# Mutating a nanobody against a halobacterial DUF2267 protein

The target is a DUF2267 domain-containing protein from Halobacteria.

Target sequence: MTMLVDAVRRHAEYESDEEARDAVEAVLAALDRRIAKGEVQDLVEALPQKWEVPDREEVPEEATPLDQDEFVEYVAERAGVDRERAYDYVESVFGGMADVAPEEFDRAATQFSPDYERLLVDVDIEVSLE

Starting nanobody, numbered sequentially rather than by an antibody scheme: EVQLVESGGGTVQPGGSLRLSCEVSGTDIRILASGWDRQAPGKQRELVATISLIGLKIYADSVKGRFAISRDKDKNTVYLEMNNLKPEDTAVYYCDVETRNDRTGEVYHSWGQGTQVTVSS

This is the structural model for those sequences.
């Protein structure tokens, strides 16, 4: 059993579980702005333990086509960190989500533009069709 | 708008190996998933293997452990290494890709012309 916070902390250095949780919440809010809310909900429901998208009703109903830089800046603003740290947050949260919910994260990732490539690290996971 | 160039099929004896290739090209495309379907005479087309955007590899149970899918992102090429081939692997193998046109946002599903693989003594 792998918790999301544990997976996230394997992808970057965090001072505490609390900081890693804050990173997850900031990235979820950015995802809710950037991709279809149904895909965000499917992803959240596939994560171990319960997560909720913060302040969901304050986010526009239709997705905003943020580029990678704008996405990272949104995370920086929500988390109260500088841009370099926000980049670490995004990279590690994406990595953690891919580790624990690969199928759902893959579907969400198909909505990103190509400039996101550097934030997406390939997983080493094989599954069977049943 | 999307073009697929398939290669690598042929005839081998049981236990033999083959490697299929599929090079994907087109303007303003991004590969979301790529892989192989197959269709044997008198049977329905079935998925063999797929590699997703984030590298998740998905195999049919019948080929798991014998086939290996991989890709070269720089060349937009997907490969299927087929080992320990059996007569029941005899089929036409179709490159099967899902792409997005990054300019329009449209998603396309494309199949190649097919490559015959025959496993017989």
């Amino acid at each position: 059993m792998t918790m999301l916070v544990d997976a996230v902390r394997r992808h970057a250095e965090y001072e505490s579980d609390e900081e890693a949780r804050d990173a997850v919440e900031a990235v979820l809010a950015a995802l809710d702005r950037r991709i279809a809310k149904g895909e965000v909900q499917d992803l959240v429901e596939a994560l171990p333990q319960k997560w909720e998208v913060p302040d969901r009703e304050e986010v526009p109903e239709e997705a905003t086509p943020l580029d990678q830089d704008e996405f990272v800046e949104y995370v920086a603003e929500r988390a109260g960190v500088d841009r370099e740290r926000a980049y670490d947050y995004v990279e590690s949260v994406f990595g953690g989500m891919a580790d624990v919910a690969p199928e759902e994260f893959d579907r969400a990732a198909t909505q990103f533009s190509p400039d996101y490539e550097r934030l997406l690290v390939d997983v080493d996971i094989e599954v069977s069709l049943e | 708008e999307v073009q697929l160039v398939e290669s690598g099929g042929g005839t081998v004896q049981p236990g033999g190996s083959l490697r299929l290739s599929c090079e994907v090209s087109g303007t303003d495309i991004r590969i979301l998933a790529s892989g192989w379907d197959r269709q044997a005479p008198g049977k329905q087309r079935e998925l063999v293997a797929t590699i997703s955007l984030i590298g998740l590899k998905i195999y049919a149970d019948s080929v798991k452990g014998r086939f290996a899918i991989s890709r070269d992102k720089d060349k937009n090429t997907v490969y299927l290494e087929m080992n320990n081939l059996k007569p029941e692997d005899t089929a036409v193998y179709y490159c099967d890709v899902e792409t997005r046109n990054d300019r329009t946002g449209e998603v396309y599903h494309s199949w190649g012309q097919g490559t015959q693989v025959t496993v017989s003594s």

None of these binders has been made or assayed; the structures and binding effects are all predictions.

## Trial 1: Gly55Arg/Arg100His

The binder's Gly55, in CDR2, only grazes target Asp122, Val123 and Ile125. Its Arg100, in CDR3, hydrogen-bonds to the target's Thr110 backbone and rests against Gln111. With Gly55Arg/Arg100His, the predicted interaction suffers badly.

The variant cannot be placed reliably on the target. Arginine may be too large for the glycine's spot, but either mutation could be responsible. The starting design remains the parent sequence.

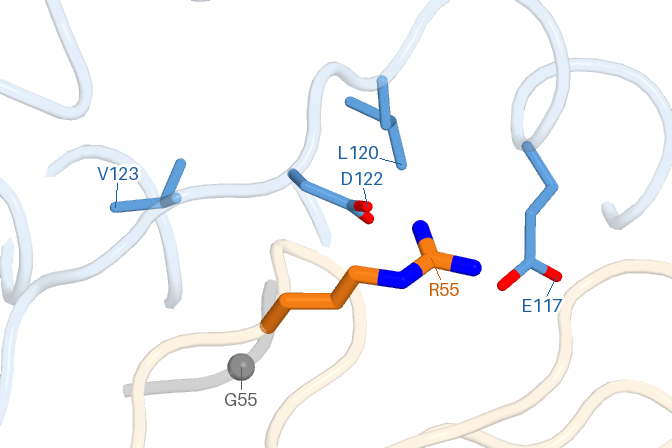
Gly55Arg near target Glu117, Leu120, Asp122 and Val123, with the old residue gray, the new one orange and the target blue. Only one of the repeated predictions is pictured each time, with dashes for its possible hydrogen bonds; the text follows the consensus of the predictions, so the two can differ.

## Trial 2: Gly55Glu

Binder Gly55, lying lightly against target Asp122, Val123 and Ile125, now changes alone. Where Gly55Glu is made, predicted affinity drops steeply.

No dependable binding geometry emerges. Glutamate probably crowds a tight space, and it could also repel the target's Asp122.

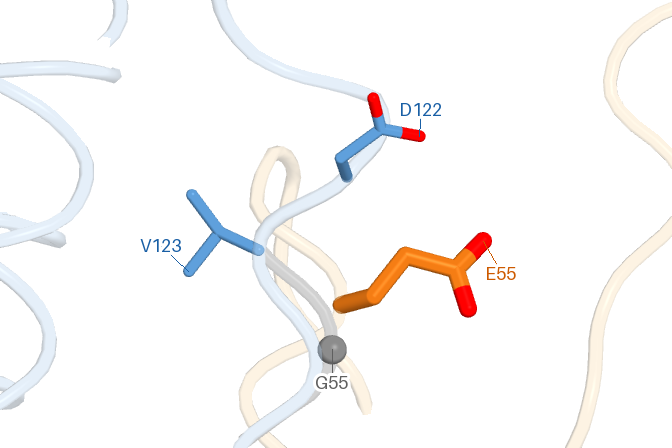
Gly55Glu beside target Asp122 and Val123.

## Trial 3: Gly55Ala/Leu56Val

The same glycine changes along with its CDR2 neighbor Leu56, which touches target Glu103 and Ile125. The resulting Gly55Ala/Leu56Val variant is predicted to be a looser binder than the parent sequence.

Ala55 meets target Asp122 and Asp124 and makes backbone hydrogen bonds with Asp124 and Ile125. Val56 touches target Pro102 and Val127, and binder Lys57 gains a salt bridge to Asp124. However, binder Ile54 loses target Pro102 and Phe105, and binder Tyr59 loses its backbone bond to Val127. Those losses apparently outweigh the gains.

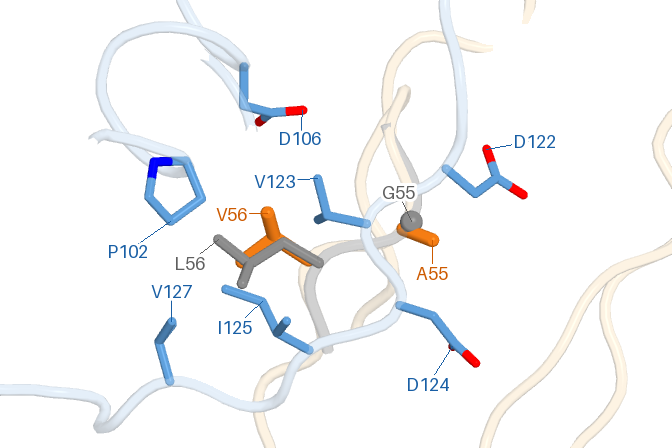
Gly55Ala/Leu56Val among target Pro102, Asp122, Asp124, Ile125 and Val127.

## Trial 4: Ile54Arg/Tyr59Leu

In CDR2, Ile54 nestles against target Pro102, Phe105, Asp106 and Val123, with its backbone hydrogen-bonded to the last two. Binder Tyr59 lies against target Glu126 and pairs backbones with Val127 and Leu129. The prediction classes Ile54Arg/Tyr59Leu as strongly affinity-reducing.

The modelled complex is too uncertain to read. Putting a charge into Ile54's largely nonpolar niche is a plausible cause, though Tyr59Leu may contribute.

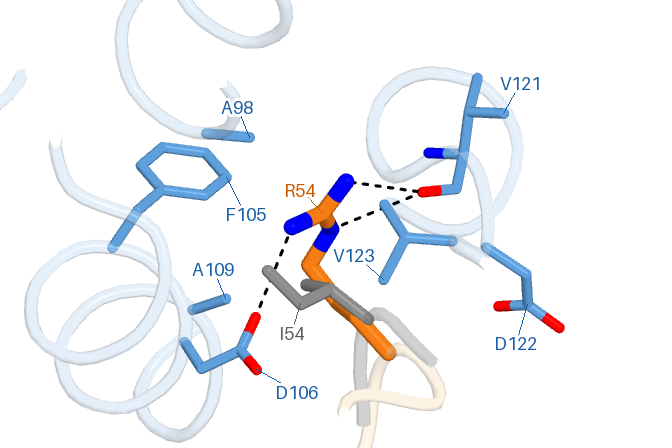
Ile54Arg with target Ala98, Phe105, Asp106 and Val123.

## Trial 5: Ile54Asn/Lys57His

Binder Ile54 sits between the target's Phe105 helix and Val123. Lys57, also in CDR2, touches target Glu126 and makes backbone bonds with Ile125 and Val127. Relative to the parent sequence, Ile54Asn/Lys57His is expected to bind far worse.

There is no trustworthy pose to inspect. Asparagine is near isoleucine in size but polar, so lost hydrophobic packing is a reasonable guess. The histidine's share is unknown.

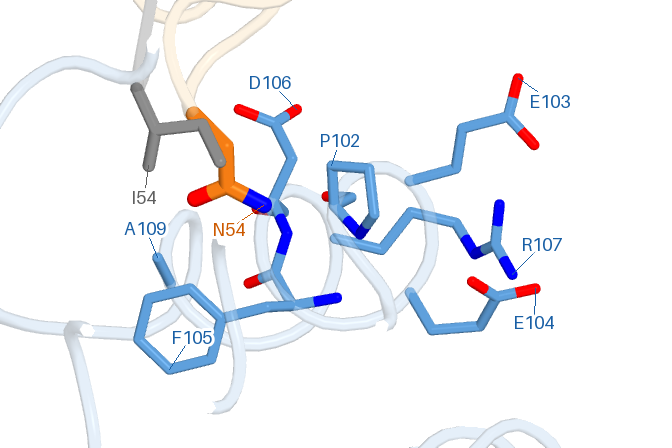
Ile54Asn, with the variant overlaid on the parent's pose, near target Pro102, Phe105 and Asp106.

## Trial 6: Ile54Ser/Asp102Tyr

Here binder Ile54, next to target Phe105 and Val123, changes together with CDR3 Asp102, which touches target Pro114. Swap in Ile54Ser/Asp102Tyr and the nanobody ends up a much weaker predicted binder.

Its placement is uncertain. Serine would probably leave the niche underfilled, although the two mutations cannot be separated.

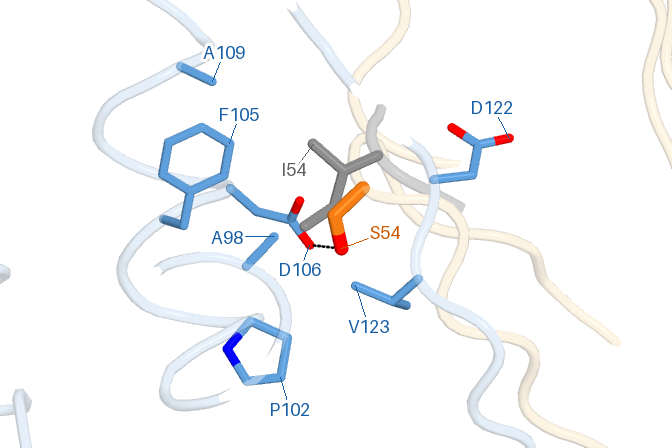
Ile54Ser with target Pro102, Phe105, Asp106 and Val123.

## Trial 7: Ile54Val

Ile54Val trims one carbon from the binder side chain that meets target Pro102, Phe105, Asp106 and Val123. The computed interaction suffers severely.

Even this conservative change leaves no convincing complex. Valine keeps the branching and nonpolar character, which suggests that the site needs isoleucine's full reach.

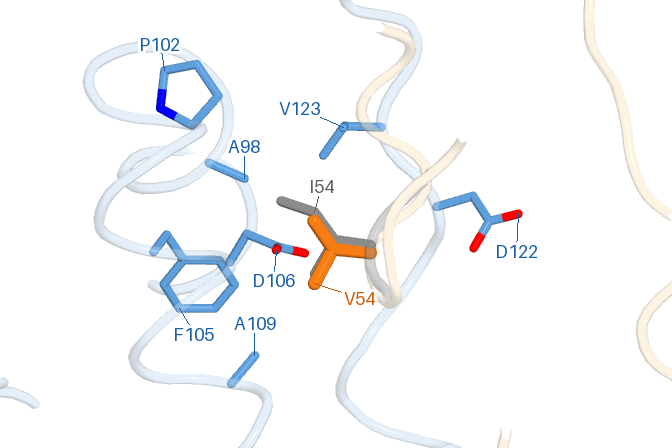
Ile54Val with target Ala98, Pro102, Phe105 and Val123.

## Trial 8: Ile58Leu

The binder's CDR2 Ile58 rests on target Val127 and Leu129. Where Ile58Leu is made, modelled affinity falls.

The new contacts cannot be assigned with confidence. Since the two residues are isomers, side-chain shape may be what matters in this swap.

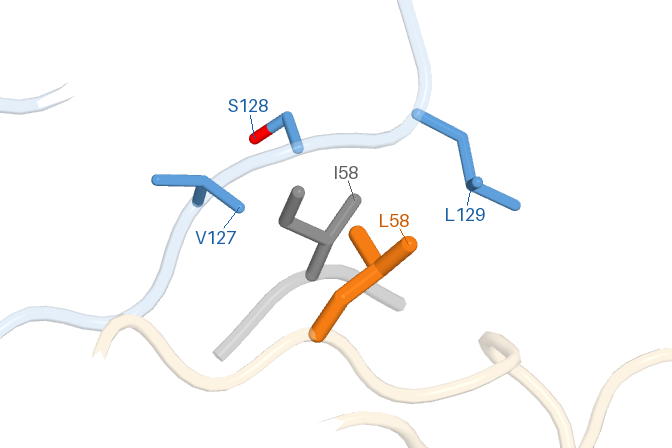
Ile58Leu beside target Val127, Ser128 and Leu129.

## Trial 9: Arg30Asn/Ile54Phe

Arg30, in CDR1, hydrogen-bonds to the target backbone at Thr110 and Phe112 and touches Ser113 and Pro114. Binder Ile54 occupies the niche by target Phe105. Arg30Asn/Ile54Phe is predicted to give a far looser binder than the parent sequence.

No reliable pose results. Phenylalanine is hydrophobic but may be too bulky here, and removing the arginine could add to the cost.

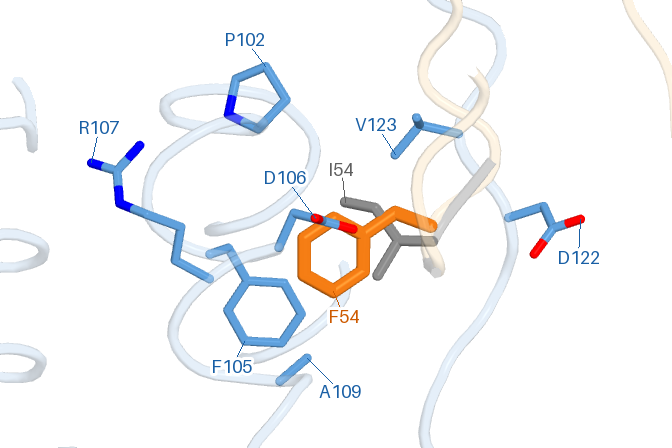
Ile54Phe, with the variant superimposed on the parent's pose, near target Pro102, Phe105 and Val123.

## Trial 10: Leu53Lys

The binder's CDR2 Leu53 covers Ala109 and Thr110 on the target helix, while its backbone bonds to Asp106. Leu53Lys is computed to be sharply affinity-reducing.

The variant finds no well-defined position. Most likely, a charged, flexible side chain is a poor substitute for leucine on this uncharged patch.

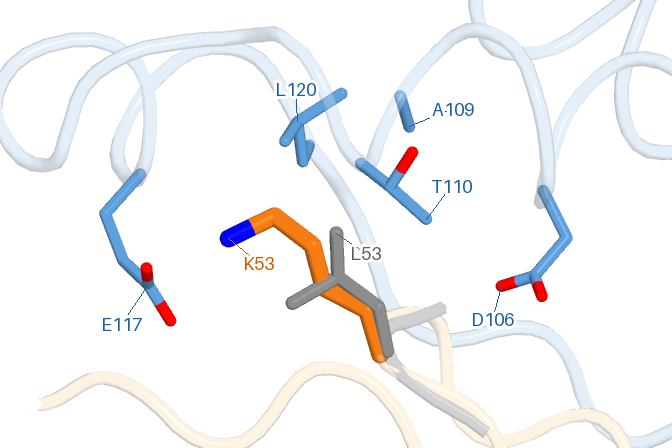
Leu53Lys with target Asp106, Ala109, Thr110 and Glu117.

## Trial 11: Ile58Lys

Ile58Lys puts a positive charge on the binder position that contacts target Val127 and Leu129. Relative to the parent sequence, it is predicted to bind far better.

Lys58 keeps both contacts and adds a salt bridge to target Glu103, while binder Ile54 picks up target Ala98. Lysine's hydrocarbon stem appears to do isoleucine's job while its amine reaches a carboxylate. This variant becomes the parent sequence.

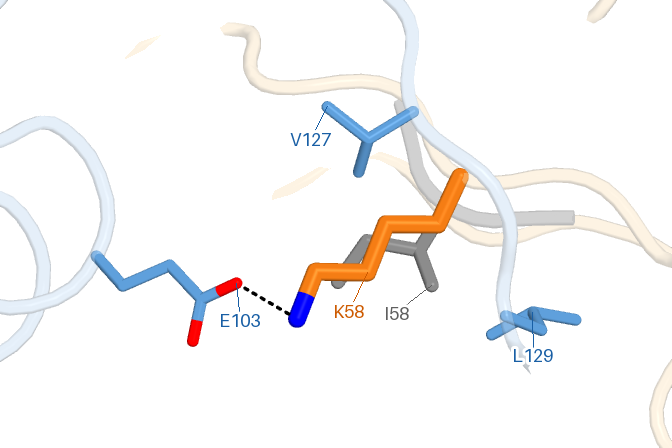
Ile58Lys with target Glu103, Val127 and Leu129.

## Trial 12: Arg30Thr/Tyr59Met

Binder Arg30 now bonds to the target's Phe112 backbone and touches Pro114. Binder Tyr59 lies on target Glu126 and pairs backbones with Val127 and Leu129. Swap in Arg30Thr/Tyr59Met and the nanobody ends up a stronger predicted binder.

Thr30 only brushes Pro114, Met59 keeps the tyrosine's contacts, and framework Lys73 loses its salt bridge to target Glu117. These contacts do not explain the gain, and neither mutation can claim it alone. Both are carried forward.

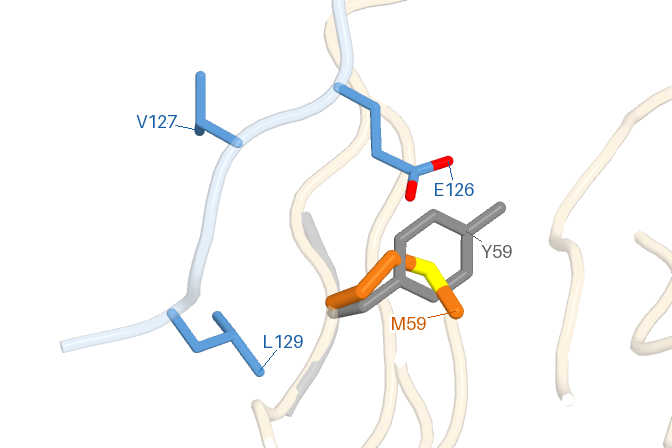
Tyr59Met alongside target Glu126, Val127 and Leu129.

## Trial 13: Ser52Leu

Ser52, in the binder's CDR2, hydrogen-bonds to target Asp106. With Ser52Leu, the predicted interaction benefits.

Leu52 trades that bond for packing against Asp106, and binder Leu56 gains contact with target Val127. The added packing may be worth more than the serine's bond, especially as Asp106 still has backbone partners in binder Leu53 and Ile54. Ser52Leu joins the parent sequence.

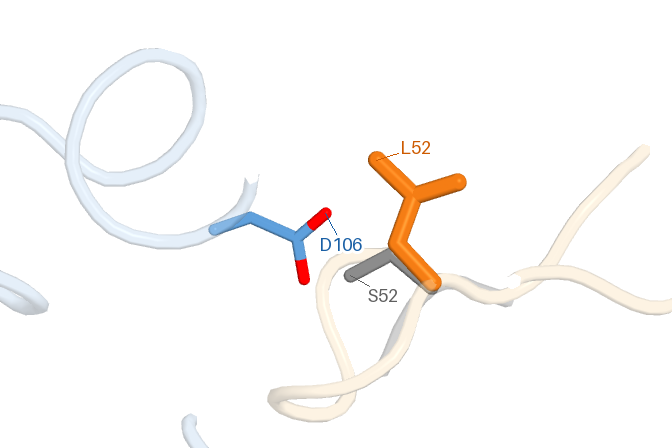
Ser52Leu next to target Asp106.

## Trial 14: Leu56Trp

Binder Leu56 now touches target Pro102, Glu103, Ile125 and Val127. Where Leu56Trp is made, computed affinity plunges.

Trp56 meets the same residues, but the salt bridge from binder Lys58 to Glu103 disappears. The large indole probably interferes with that neighboring pair.

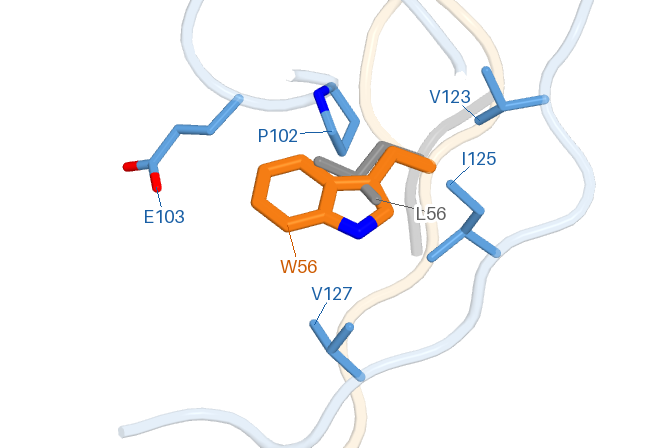
Leu56Trp among target Pro102, Glu103, Ile125 and Val127.

## Trial 15: Leu56Phe

Leu56Phe puts a smaller aromatic ring at the same binder position, between target Pro102, Glu103, Ile125 and Val127. The result is expected to bind more loosely than the parent sequence.

Phe56 keeps those partners. Binder Lys58 retains its salt bridge but loses target Val127, which would fit milder crowding than with tryptophan.

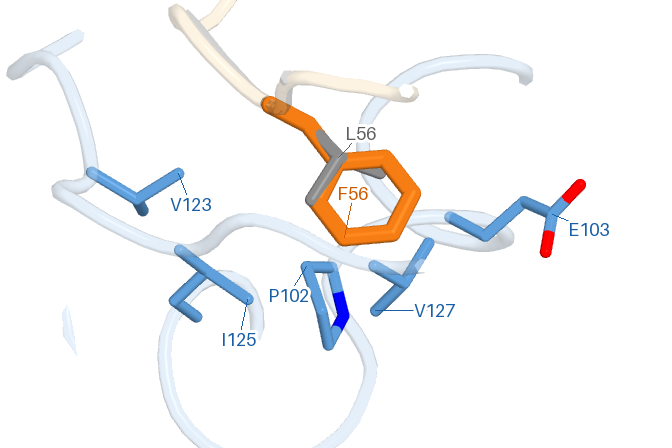
Leu56Phe among target Pro102, Glu103, Ile125 and Val127.

## Trial 16: Lys58Tyr

Binder Lys58 pairs with target Glu103 and lies across Val127 and Leu129. Lys58Tyr is predicted to be heavily affinity-reducing.

Tyr58 makes no consistent target contact, and the nanobody shifts. Binder Ile54 loses target Ala98, and binder Leu56 loses Val127. A rigid, neutral ring seems unable to replace either the lysine's charge or its packing.

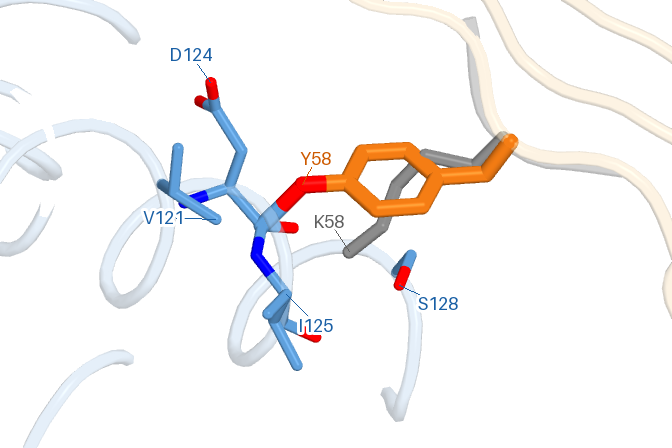
Lys58Tyr, with the parent binder overlaid on the new pose, and target Val121, Asp124, Ile125 and Ser128.

## Trial 17: Leu52Arg/Met59His

Binder Leu52 rests against target Asp106, while binder Met59 touches target Glu126 and pairs backbones with Val127 and Leu129. Relative to the parent sequence, Leu52Arg/Met59His is modelled as binding far worse.

Arg52 forms a salt bridge with Asp106, His59 hydrogen-bonds to Glu126, and binder Lys57 leaves Glu126 to pair with target Asp124. Position 59's backbone bonds to Val127 and Leu129 vanish, as do binder Lys58's bridge to Glu103 and binder Ile54's contact with Ala98. The new polar contacts seemingly cannot repay these losses, whichever mutation causes them.

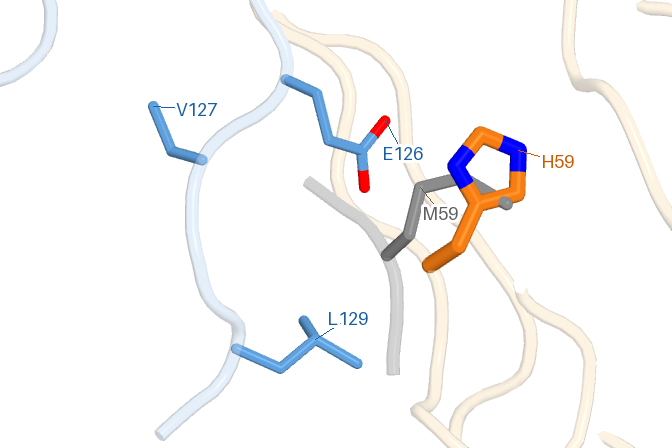
Met59His beside target Glu126, Val127 and Leu129.

## Trial 18: Thr30Tyr

The binder's CDR1 Thr30 makes only glancing contact with target Pro114. Swap in Thr30Tyr and predicted binding ends up about the same as for the parent sequence.

Tyr30 settles against Pro114 and hydrogen-bonds to target Glu117. Those contacts may merely offset the cost of ordering and desolvating the side chain. The mutation is not kept.

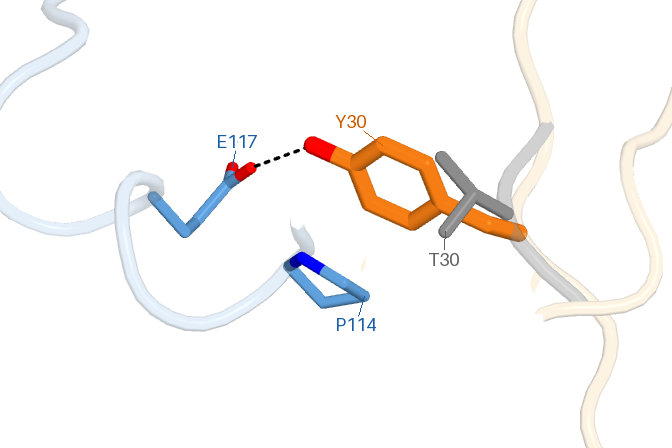
Thr30Tyr with target Pro114 and Glu117.

## The best design and what the target favors

The best design comes from trial 13 and carries Arg30Thr/Ser52Leu/Ile58Lys/Tyr59Met. It is predicted to bind far better than the start, with a confidently modelled interface.

Final sequence: EVQLVESGGGTVQPGGSLRLSCEVSGTDITILASGWDRQAPGKQRELVATILLIGLKKMADSVKGRFAISRDKDKNTVYLEMNNLKPEDTAVYYCDVETRNDRTGEVYHSWGQGTQVTVSS

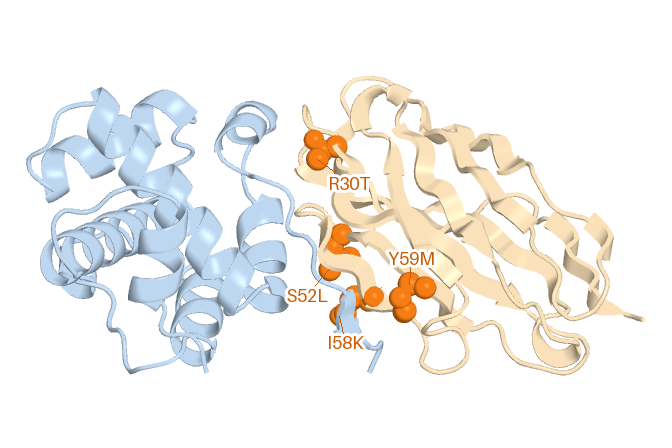
The final complex, with the target pale blue, the binder pale orange and the mutated side chains as orange spheres.

The predictions favor an interface carried by CDR2, which packs against the target helix around Asp106 and pairs backbones with target Val123, Ile125, Val127 and Leu129. On the binder, they favor leucine at 52, 53 and 56, isoleucine at 54 and glycine at 55. The clearest gain is lysine at 58, which reaches target Glu103 while keeping its nonpolar contacts. Methionine at binder position 59 preserves the backbone pairing, though its benefit is seen only alongside Arg30Thr. Position 30 accepts threonine or tyrosine about equally.

The predictions disfavor shortening binder Ile54, placing lysine at 53 or a charge at 55, and putting aromatic rings at 56 or 58. Although the target is acidic, added positive charge looks useful only where it meets a carboxylate and leaves the packing and backbone pairing intact.